# Mutating a nanobody against an ASCH domain-containing protein

The target is an ASCH domain-containing protein from Coriobacteriia.

Target sequence: MKAISVLPIWGTFFLFGAKSIECRTWQTSHRGDLLICTSSRREPGGISGHAVCVAKLVDIVPFRKKHLELACMDEMPAKPSYAWILEDVRLIRPFPVKGKLRIYEVDEPVEVMSEPVANLSRRAEKEALDVINELYFPLVHFGDDPDARELWS

Starting nanobody, numbered sequentially rather than by an antibody scheme: EVQLVESGGGLVQPGGSLRLSCTTSTSIRRFIVAGWYRQAPGKQRELVASIGLNRKTKYADSMKGRFTISRDNARNTVFLEMNNLTTEDTAVYYCNARRYSESSGYKDYWGQGTQVTVSS

Computed backbone of the complex, before any changes:
Amino acid sequence: MKAISVLPIWGTFFLFGAKSIECRTWQTSHRGDLLICTSSRREPGGISGHAVCVAKLVDIVPFRKKHLELACMDEMPAKPSYAWILEDVRLIRPFPVKGKLRIYEVDEPVEVMSEPVANLSRRAEKEALDVINELYFPLVHFGDDPDARELWS
Amino acid sequence: EVQLVESGGGLVQPGGSLRLSCTTSTSIRRFIVAGWYRQAPGKQRELVASIGLNRKTKYADSMKGRFTISRDNARNTVFLEMNNLTTEDTAVYYCNARRYSESSGYKDYWGQGTQVTVSS
């Protein structure tokens, strides 16, 4: 499966349905399933060095102000950039990954554990929260950071 | 500049209902937690309700079952539905949020408050 790496905190924002646009200065011809992996950086509130979710890359367009909200950005990027439009972000069984720059292949099987996080029914929301608590929470780096705890509690 | 603006307060009779709104000009998608506190005259500020980015809710025991918190990321708004109000609910209600920014980390923001008065 094609994959990209993000900082661990943005992996968390993908998981909770807050983020569905990625901002990059480069493009790809790839469309379809895209595995979201987290870098090895240890960030409070993040899961480091893992594949954490899968999304559908449906389009890449020039980054505009309207993309800021779903990209979780306050300001336009300093350089000309592209909005990678992701749909159907789904929870998976997380697994360790050595991240690479740009787009790369991950050969490990991907086990989808939820419906798309943006459009959960009441029952599916309960099941997704159970997956988060059972599979994701044990992997989180909290340190002594109460905000990281609040993010996951 | 992140600013929280409360609305929906006012005068209501006992047994009545109000909906409070907290809006901001910036995206609430980075509010790791947002909520409502209240302060009655001569009393300490107390948590009423909070909602996390993961959509988990917390309620003070005395509000449980009567109050409902929600968030609407598309409208940049956090709501508090207050039902079956009593005179004990009379207070100034404050919106609060803890927001993550890559440049500044986690920061607290407070609204100026909105008065809720429950009186016959």

Every structure and binding outcome here is a computational prediction, not a measurement.

## 1. R98F, R99I and S101G

In the nanobody's CDR3, Arg98 and Arg99 form salt bridges with target Asp147 and Asp74, respectively, while Ser101 grazes Asp74. Could R98F, R99I and S101G weaken the interaction? Yes, they are predicted to weaken it greatly, so the starting design remains the incumbent.

Phe98 still rests on target Asp147, but Ile99 finds no steady partner. Losing both salt bridges is the likely cost, since greasy side chains cannot offset these acids' charge.

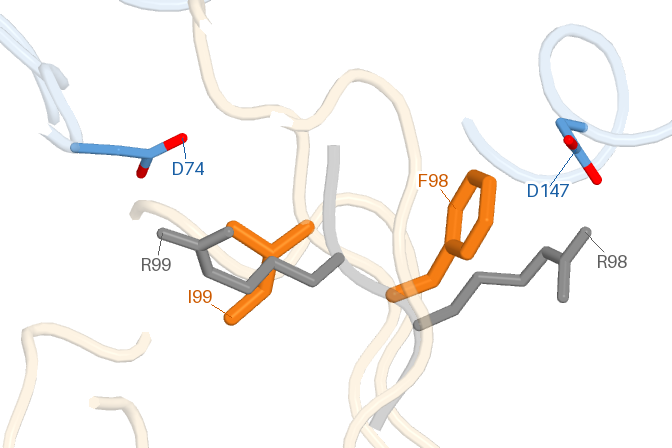
R98F and R99I beside target Asp74 and Asp147, with old side chains gray, new ones orange and target residues blue. Only one of the repeated predictions is pictured each time, with dashes for its possible hydrogen bonds; the text goes by what most predictions agree on, which may be fewer bonds.

## 2. N54L and R55K

In CDR2, Asn54 lies against target Phe16, and Arg55 hardly reaches target Glu125. What do N54L and R55K do to predicted affinity? They raise it, and this candidate becomes the incumbent.

Leu54 packs against target Phe16, Leu129, Ile132, Trp152 and Ser153, making a backbone hydrogen bond with the last. Lys55 forms a salt bridge with target Glu125. Either the buried hydrophobic surface or the charge pair could explain the gain.

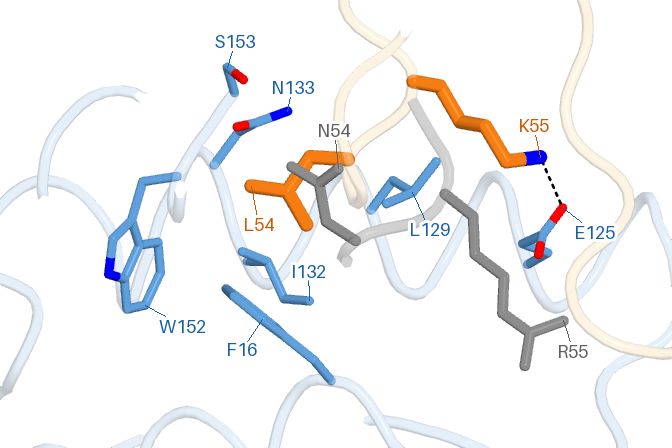
N54L and R55K with target Phe16, Glu125, Leu129, Ile132 and Trp152.

## 3. G52S, L54N and K56N

Leu54 now occupies that hydrophobic patch, while neighboring Gly52 skims target Ser153 and Lys56 leans on it. Would the candidate with G52S, L54N and K56N be expected to bind less well than the incumbent? No, better binding is predicted, and all three carry forward.

The restored Asn54 touches target Phe16 and Trp152 and hydrogen-bonds to Asn133 and the backbone of Leu151 and Trp152. Asn56 also bonds to the target's Trp152 backbone, while Ser52 makes only glancing contact. Asn54 lacked these bonds at the start, so its value probably depends on its neighbors.

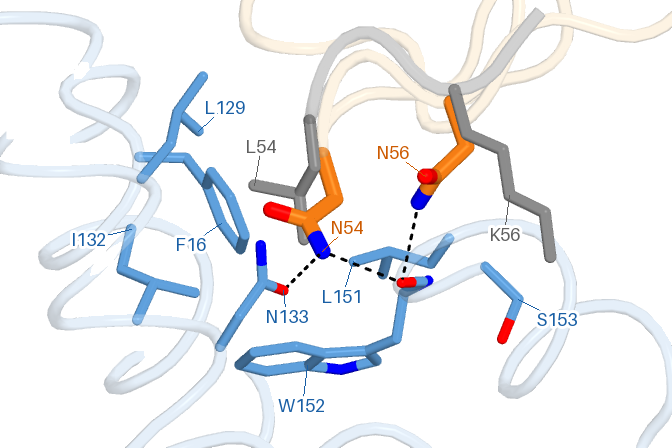
L54N and K56N with target Phe16, Asn133, Leu151, Trp152 and Ser153.

## 4. S27T, I32V and S101Y

In CDR1, Ser27's backbone bonds to target Glu69, and Ile32 touches target Phe13, Asp147 and Leu151. CDR3's Ser101 hydrogen-bonds to target Asp74. Could S27T, I32V and S101Y weaken the interaction? Yes, they are expected to weaken it greatly.

Thr27 and Tyr101 merely rest against their acidic partners, and the shorter Val32 no longer reaches target Asp147. These small losses may add up.

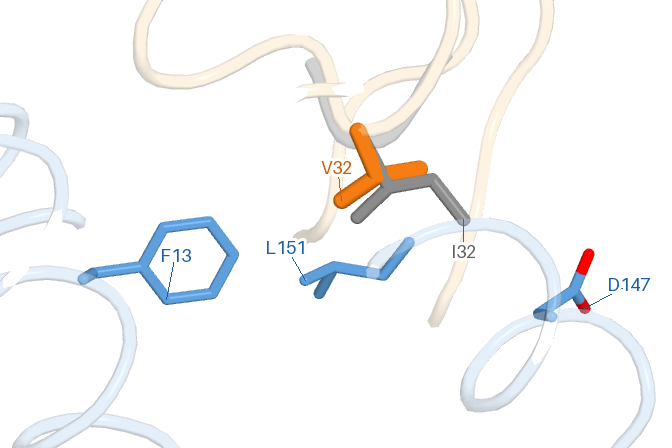
I32V with target Phe13, Asp147 and Leu151.

## 5. T26P, S52I and Y100V

Thr26 in CDR1 touches target Glu69, Ser52 has little contact, and Tyr100 in CDR3 covers target Ile9, Trp10 and Phe13. What do T26P, S52I and Y100V do to affinity? They are predicted to lower it sharply.

The model cannot place this candidate reliably, so there are no new contacts to read. Valine may be too small to replace the ring, though proline could also distort CDR1 or isoleucine crowd CDR2.

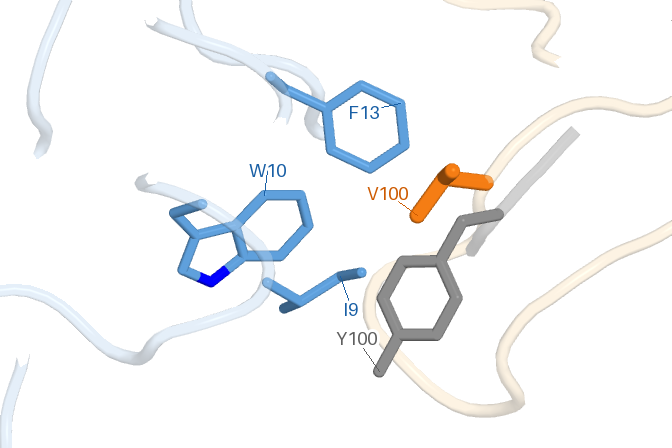
Y100V, laid onto the earlier design's pose, with target Ile9, Trp10 and Phe13.

## 6. K55T and S101R

Lys55 pairs with target Glu125 and touches Leu129, while Ser101 bonds to target Asp74. Would the candidate with K55T and S101R be expected to bind less well than the incumbent? No, comparable binding is predicted, and the incumbent stays.

Thr55 keeps target Leu129 but gives up the salt bridge, and Arg101 gains one with target Asp74. Elsewhere, binder Lys58 pairs with target Glu150, and framework Asn73 bonds to target Glu125. Gains and losses may simply cancel.

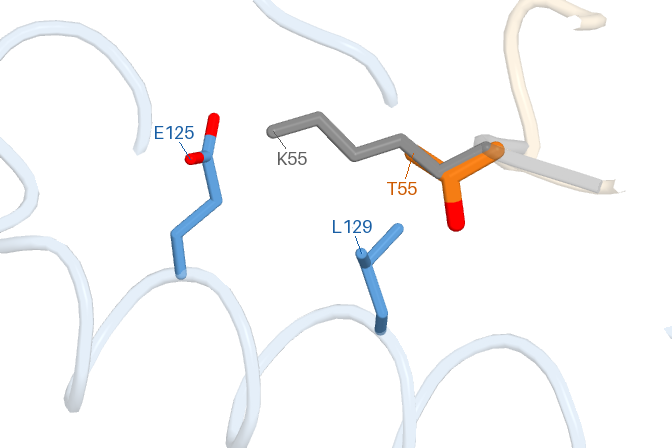
K55T with target Glu125 and Leu129.

## 7. R29H, S52Y and N54E

CDR1's Arg29 bonds to the backbone of target Phe16, Val117 and Ala118. Ser52 barely meets the target, and Asn54 holds its hydrogen-bond network. Could R29H, S52Y and N54E weaken the interaction? Yes, the expected loss is large.

The nanobody shifts position, with Tyr52 reaching target Gly45 and Ala148. His29 keeps only one of the three bonds, and Glu54 only the contact with target Phe16. Tyrosine's bulk may force the move, but the mutations cannot be separated.

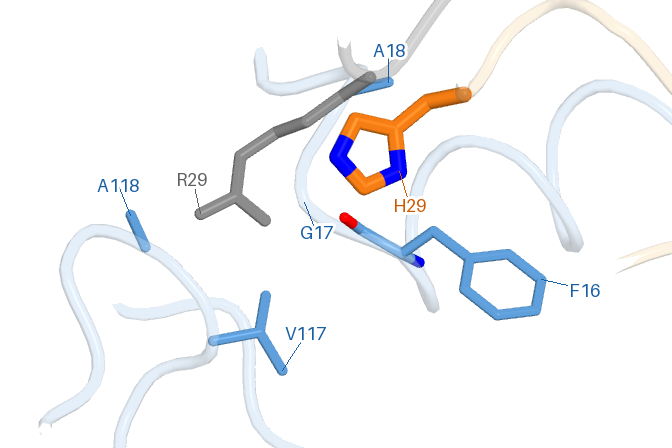
R29H with target Phe16, Gly17, Ala18, Val117 and Ala118.

## 8. N54Q and Y106H

Asn54 bonds to target Asn133, Leu151 and Trp152, and CDR3's Tyr106 rests on target Asp147. What do N54Q and Y106H do to affinity? They lower it considerably in the prediction.

His106 gains a hydrogen bond to target Asp147. Gln54, however, keeps only its bond to target Trp152 and trades Phe16 for Leu129, while binder Ile32 and Leu53 leave target Phe13. One extra methylene probably puts the amide out of register.

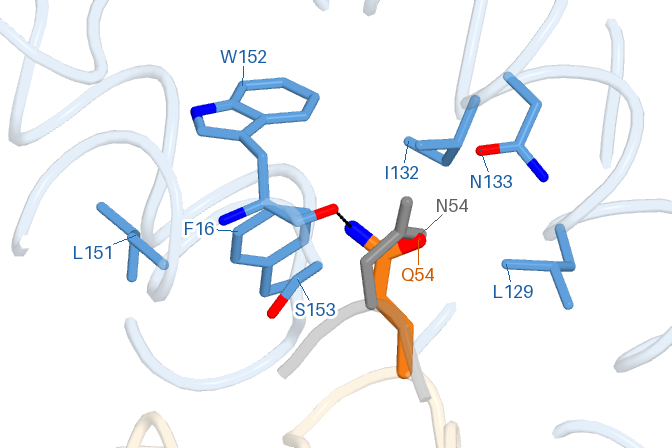
N54Q with target Phe16, Leu129, Asn133, Leu151 and Trp152.

## 9. S27Y and R98Q

Ser27 bonds through its backbone to target Glu69, and Arg98 pairs with target Asp147. Would the candidate with S27Y and R98Q be expected to bind less well than the incumbent? Yes, its predicted binding is much weaker.

Tyr27 packs against target Glu69 and Leu70 without the bond, and Gln98 offers target Asp147 only a neutral hydrogen bond. As in candidate 1, losing the charge at 98 is a plausible cause, though CDR1's contacts also rearrange.

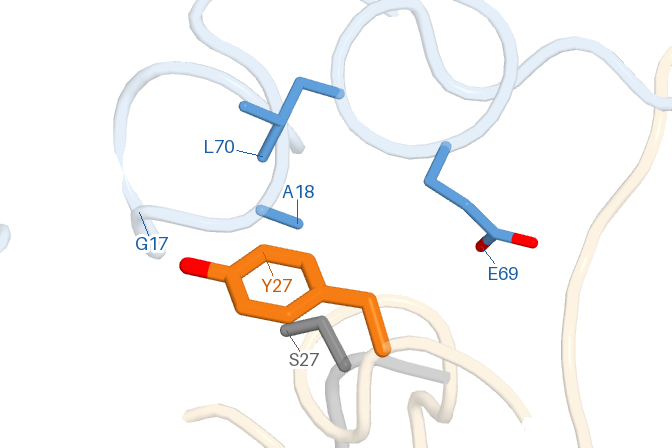
S27Y with target Ala18, Glu69 and Leu70.

## 10. R30M, Y100K and E102K

CDR1's Arg30 pairs with target Asp74 and bonds to the Cys72 backbone. Tyr100 covers target Ile9, Trp10 and Phe13, and Glu102 also touches Trp10. Could R30M, Y100K and E102K weaken the interaction? Yes, they are predicted to weaken it severely.

Met30 touches target Glu69 and Cys72 but makes neither polar link. Lys100 loses target Ile9, and Lys102 leaves Trp10 to barely brush Asp74. Positive charge apparently needs precise placement to help.

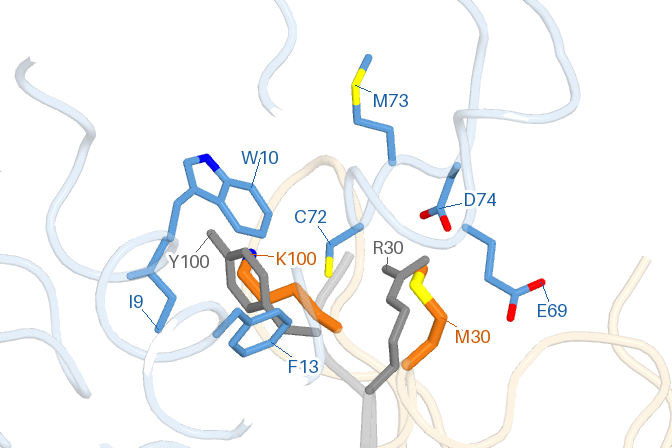
R30M and Y100K with target Ile9, Trp10, Phe13, Cys72 and Asp74.

## 11. S27K and R30V

Ser27 and Arg30 tie CDR1 to target Glu69, Cys72 and Asp74. What do S27K and R30V do to affinity? Modelled affinity falls steeply.

Lys27 preserves the backbone bond and adds packing on target Glu69 and Leu70, but Val30 reaches only Glu69. New CDR3 bonds to target Cys72 and Asp74 do not compensate. With candidate 10, this suggests that Arg30's reach and charge matter.

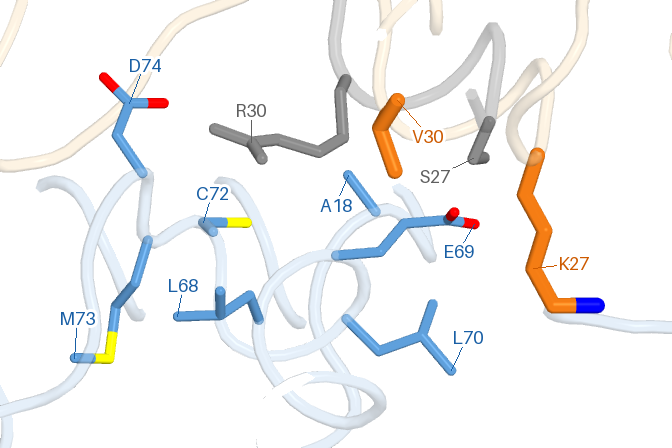
R30V and S27K with target Glu69, Leu70, Cys72 and Asp74.

## 12. R98G, S101D and E102D

In CDR3, Arg98 pairs with target Asp147, Ser101 bonds to target Asp74, and Glu102 touches target Trp10. Would the candidate with R98G, S101D and E102D be expected to bind less well than the incumbent? Yes, it is predicted to bind far more weakly.

Gly98 has no lasting contact. Asp102 still touches target Trp10, but both new aspartates sit close to target Asp74. Repulsion probably compounds the lost salt bridge.

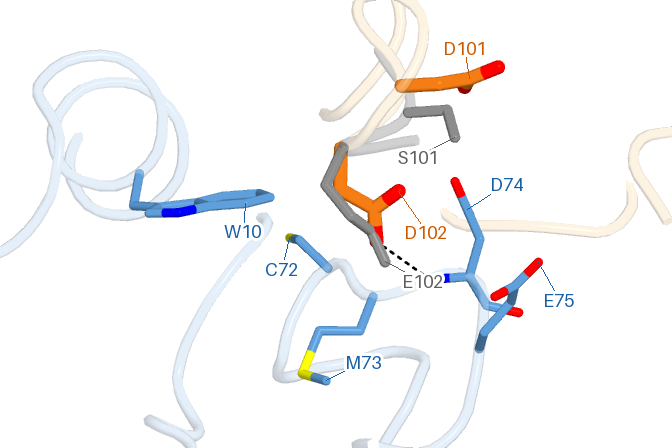
E102D and S101D with target Trp10 and Asp74.

## 13. V33A, N54T and K55R

CDR1's Val33 touches target Glu150, Asn54 bonds to target Asn133, Leu151 and Trp152, and Lys55 pairs with target Glu125. Could V33A, N54T and K55R weaken the interaction? Yes, a large drop is predicted.

Ala33 and Arg55 keep those partners. Thr54 packs on target Phe16 and Leu129 without any hydrogen bonds, and binder Leu53 loses target Phe13 and Leu151. Position 54 is the likeliest source of the drop.

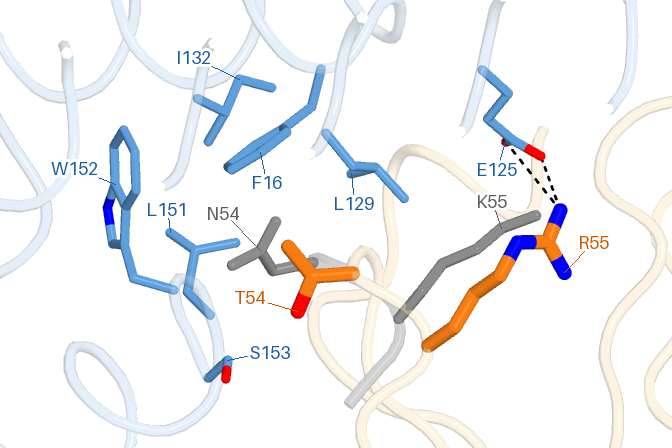
N54T and K55R with target Phe16, Glu125, Leu129, Leu151 and Trp152.

## 14. K55T, E102S and S103T

Lys55 contacts target Glu125 and Leu129, Glu102 touches target Trp10, and CDR3's Ser103 has no steady partner. What do K55T, E102S and S103T do to affinity? They are predicted to raise it, making this the new incumbent.

Ser102 keeps target Trp10 and bonds to the Cys72 backbone. Thr103 packs on target Met73 and Glu75 and bonds to the backbone of Asp74 and Glu75. Thr55 behaves as in candidate 6. The CDR3 pair is the likelier contributor, since it removes a negative charge near an acidic loop and grips that loop's backbone.

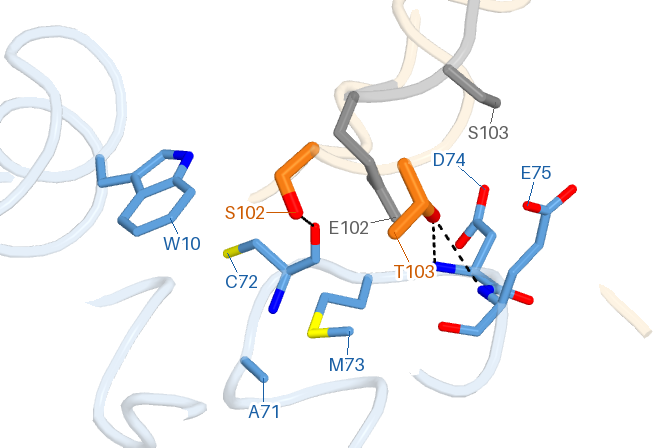
E102S and S103T with target Trp10, Cys72, Met73, Asp74 and Glu75.

## 15. V33A, N54Y and S102L

Val33 touches target Glu150, Asn54 retains its network, and Ser102 contacts target Trp10 and Cys72. Would the candidate with V33A, N54Y and S102L be expected to bind less well than the incumbent? Yes, the predicted loss is substantial.

The binding pose moves. Tyr54 finds target Thr12, Gly45, Ile132, Phe137 and Val140, and Leu102 packs on target Leu7 and Trp10, while Ala33 loses contact. The extra hydrophobic packing apparently cannot replace the original hydrogen bonds at 54 and 102.

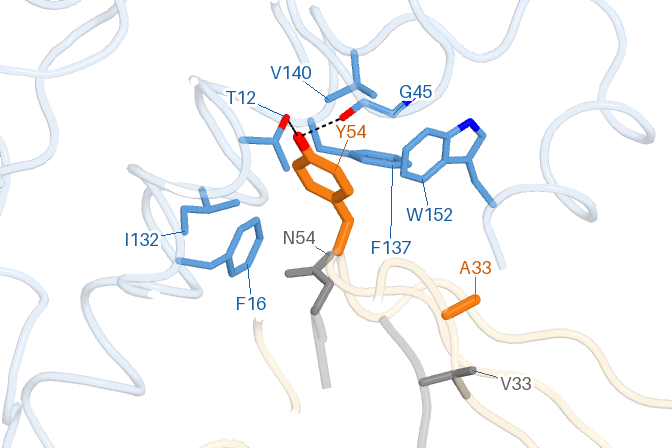
N54Y and V33A with target Thr12, Phe16, Ile132, Phe137 and Val140.

## 16. S27R, I32V and S101P

Ser27 bonds to target Glu69, and Ile32 touches target Phe13, Asp147 and Leu151. Ser101 now bonds to both the side chain and backbone of target Asp74. Could S27R, I32V and S101P weaken the interaction? Yes, they are expected to weaken it drastically.

No trustworthy complex emerges, so any explanation is tentative. Proline has neither a hydroxyl nor a backbone NH to donate, and it may also bend CDR3.

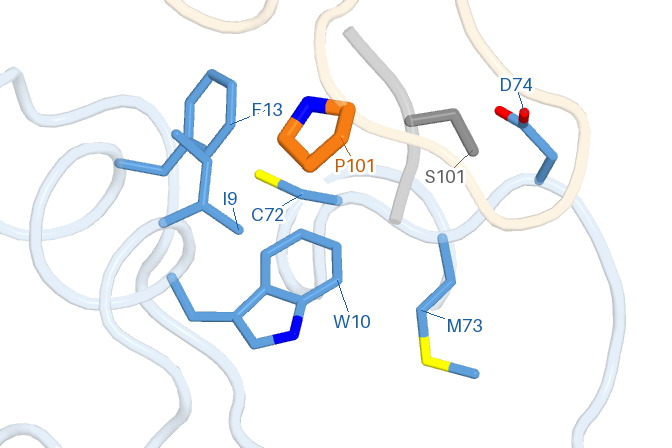
S101P with target Cys72, Met73 and Asp74.

## 17. T26H and S101F

Thr26 rests on target Glu69, and Ser101 hydrogen-bonds to target Asp74. What do T26H and S101F do to affinity? They lower predicted affinity by a wide margin.

His26 scarcely touches target Glu69. Phe101 lies against target Asp74 without bonding, and binder Arg99 loses its salt bridge there. A nonpolar ring probably shields the acid without satisfying it.

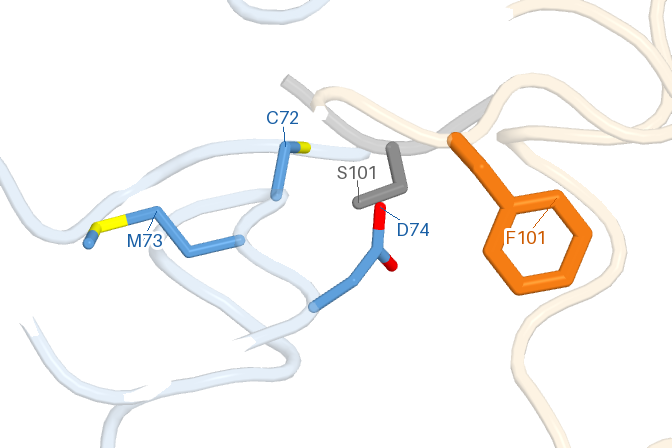
S101F with target Cys72, Met73 and Asp74.

## What this target wants from a binder

Candidate 14 is the best overall, with a confidently modelled interface and far better predicted binding than the start. Its net mutations are G52S, R55T, K56N, E102S and S103T.

Final sequence: EVQLVESGGGLVQPGGSLRLSCTTSTSIRRFIVAGWYRQAPGKQRELVASISLNTNTKYADSMKGRFTISRDNARNTVFLEMNNLTTEDTAVYYCNARRYSSTSGYKDYWGQGTQVTVSS

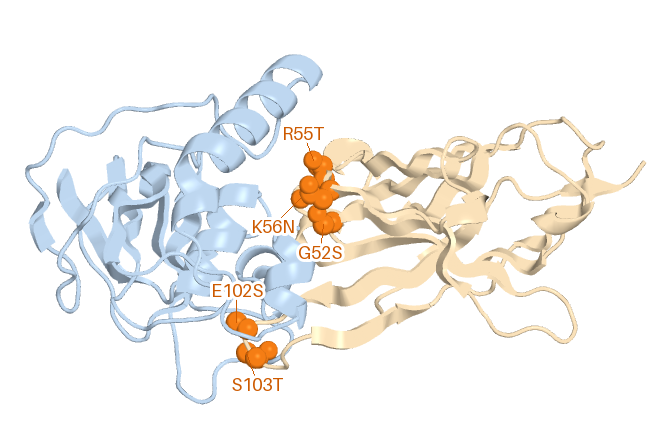
The final complex, with the target pale blue, the binder pale orange and side chains that differ from the start as orange spheres.

Every candidate changes several residues, so preferences at single positions are inferences.

The predictions favor arginines at binder positions 30 and 99, facing target Glu69 and Asp74, and at 98, facing Asp147. They also favor keeping binder Ile32, Leu53 and Tyr100, which form a hydrophobic cover around target Phe13, along with Ser27 and Arg29 in CDR1.

Elsewhere, they favor compact polar side chains that can bond to exposed target backbone. Binder Asn54 and Asn56, alongside a small residue at 52, hold the target's C-terminus, while Ser101, Ser102 and Thr103 follow its loop from Cys72 to Glu75. Position 55 needs no charge, and 101 appears to tolerate arginine.

The predictions argue against removing the three acid-facing arginines, placing acids near target Asp74, shrinking Ile32 or Tyr100, and putting prolines at 26 or 101 or aromatic rings at 52, 54 or 101.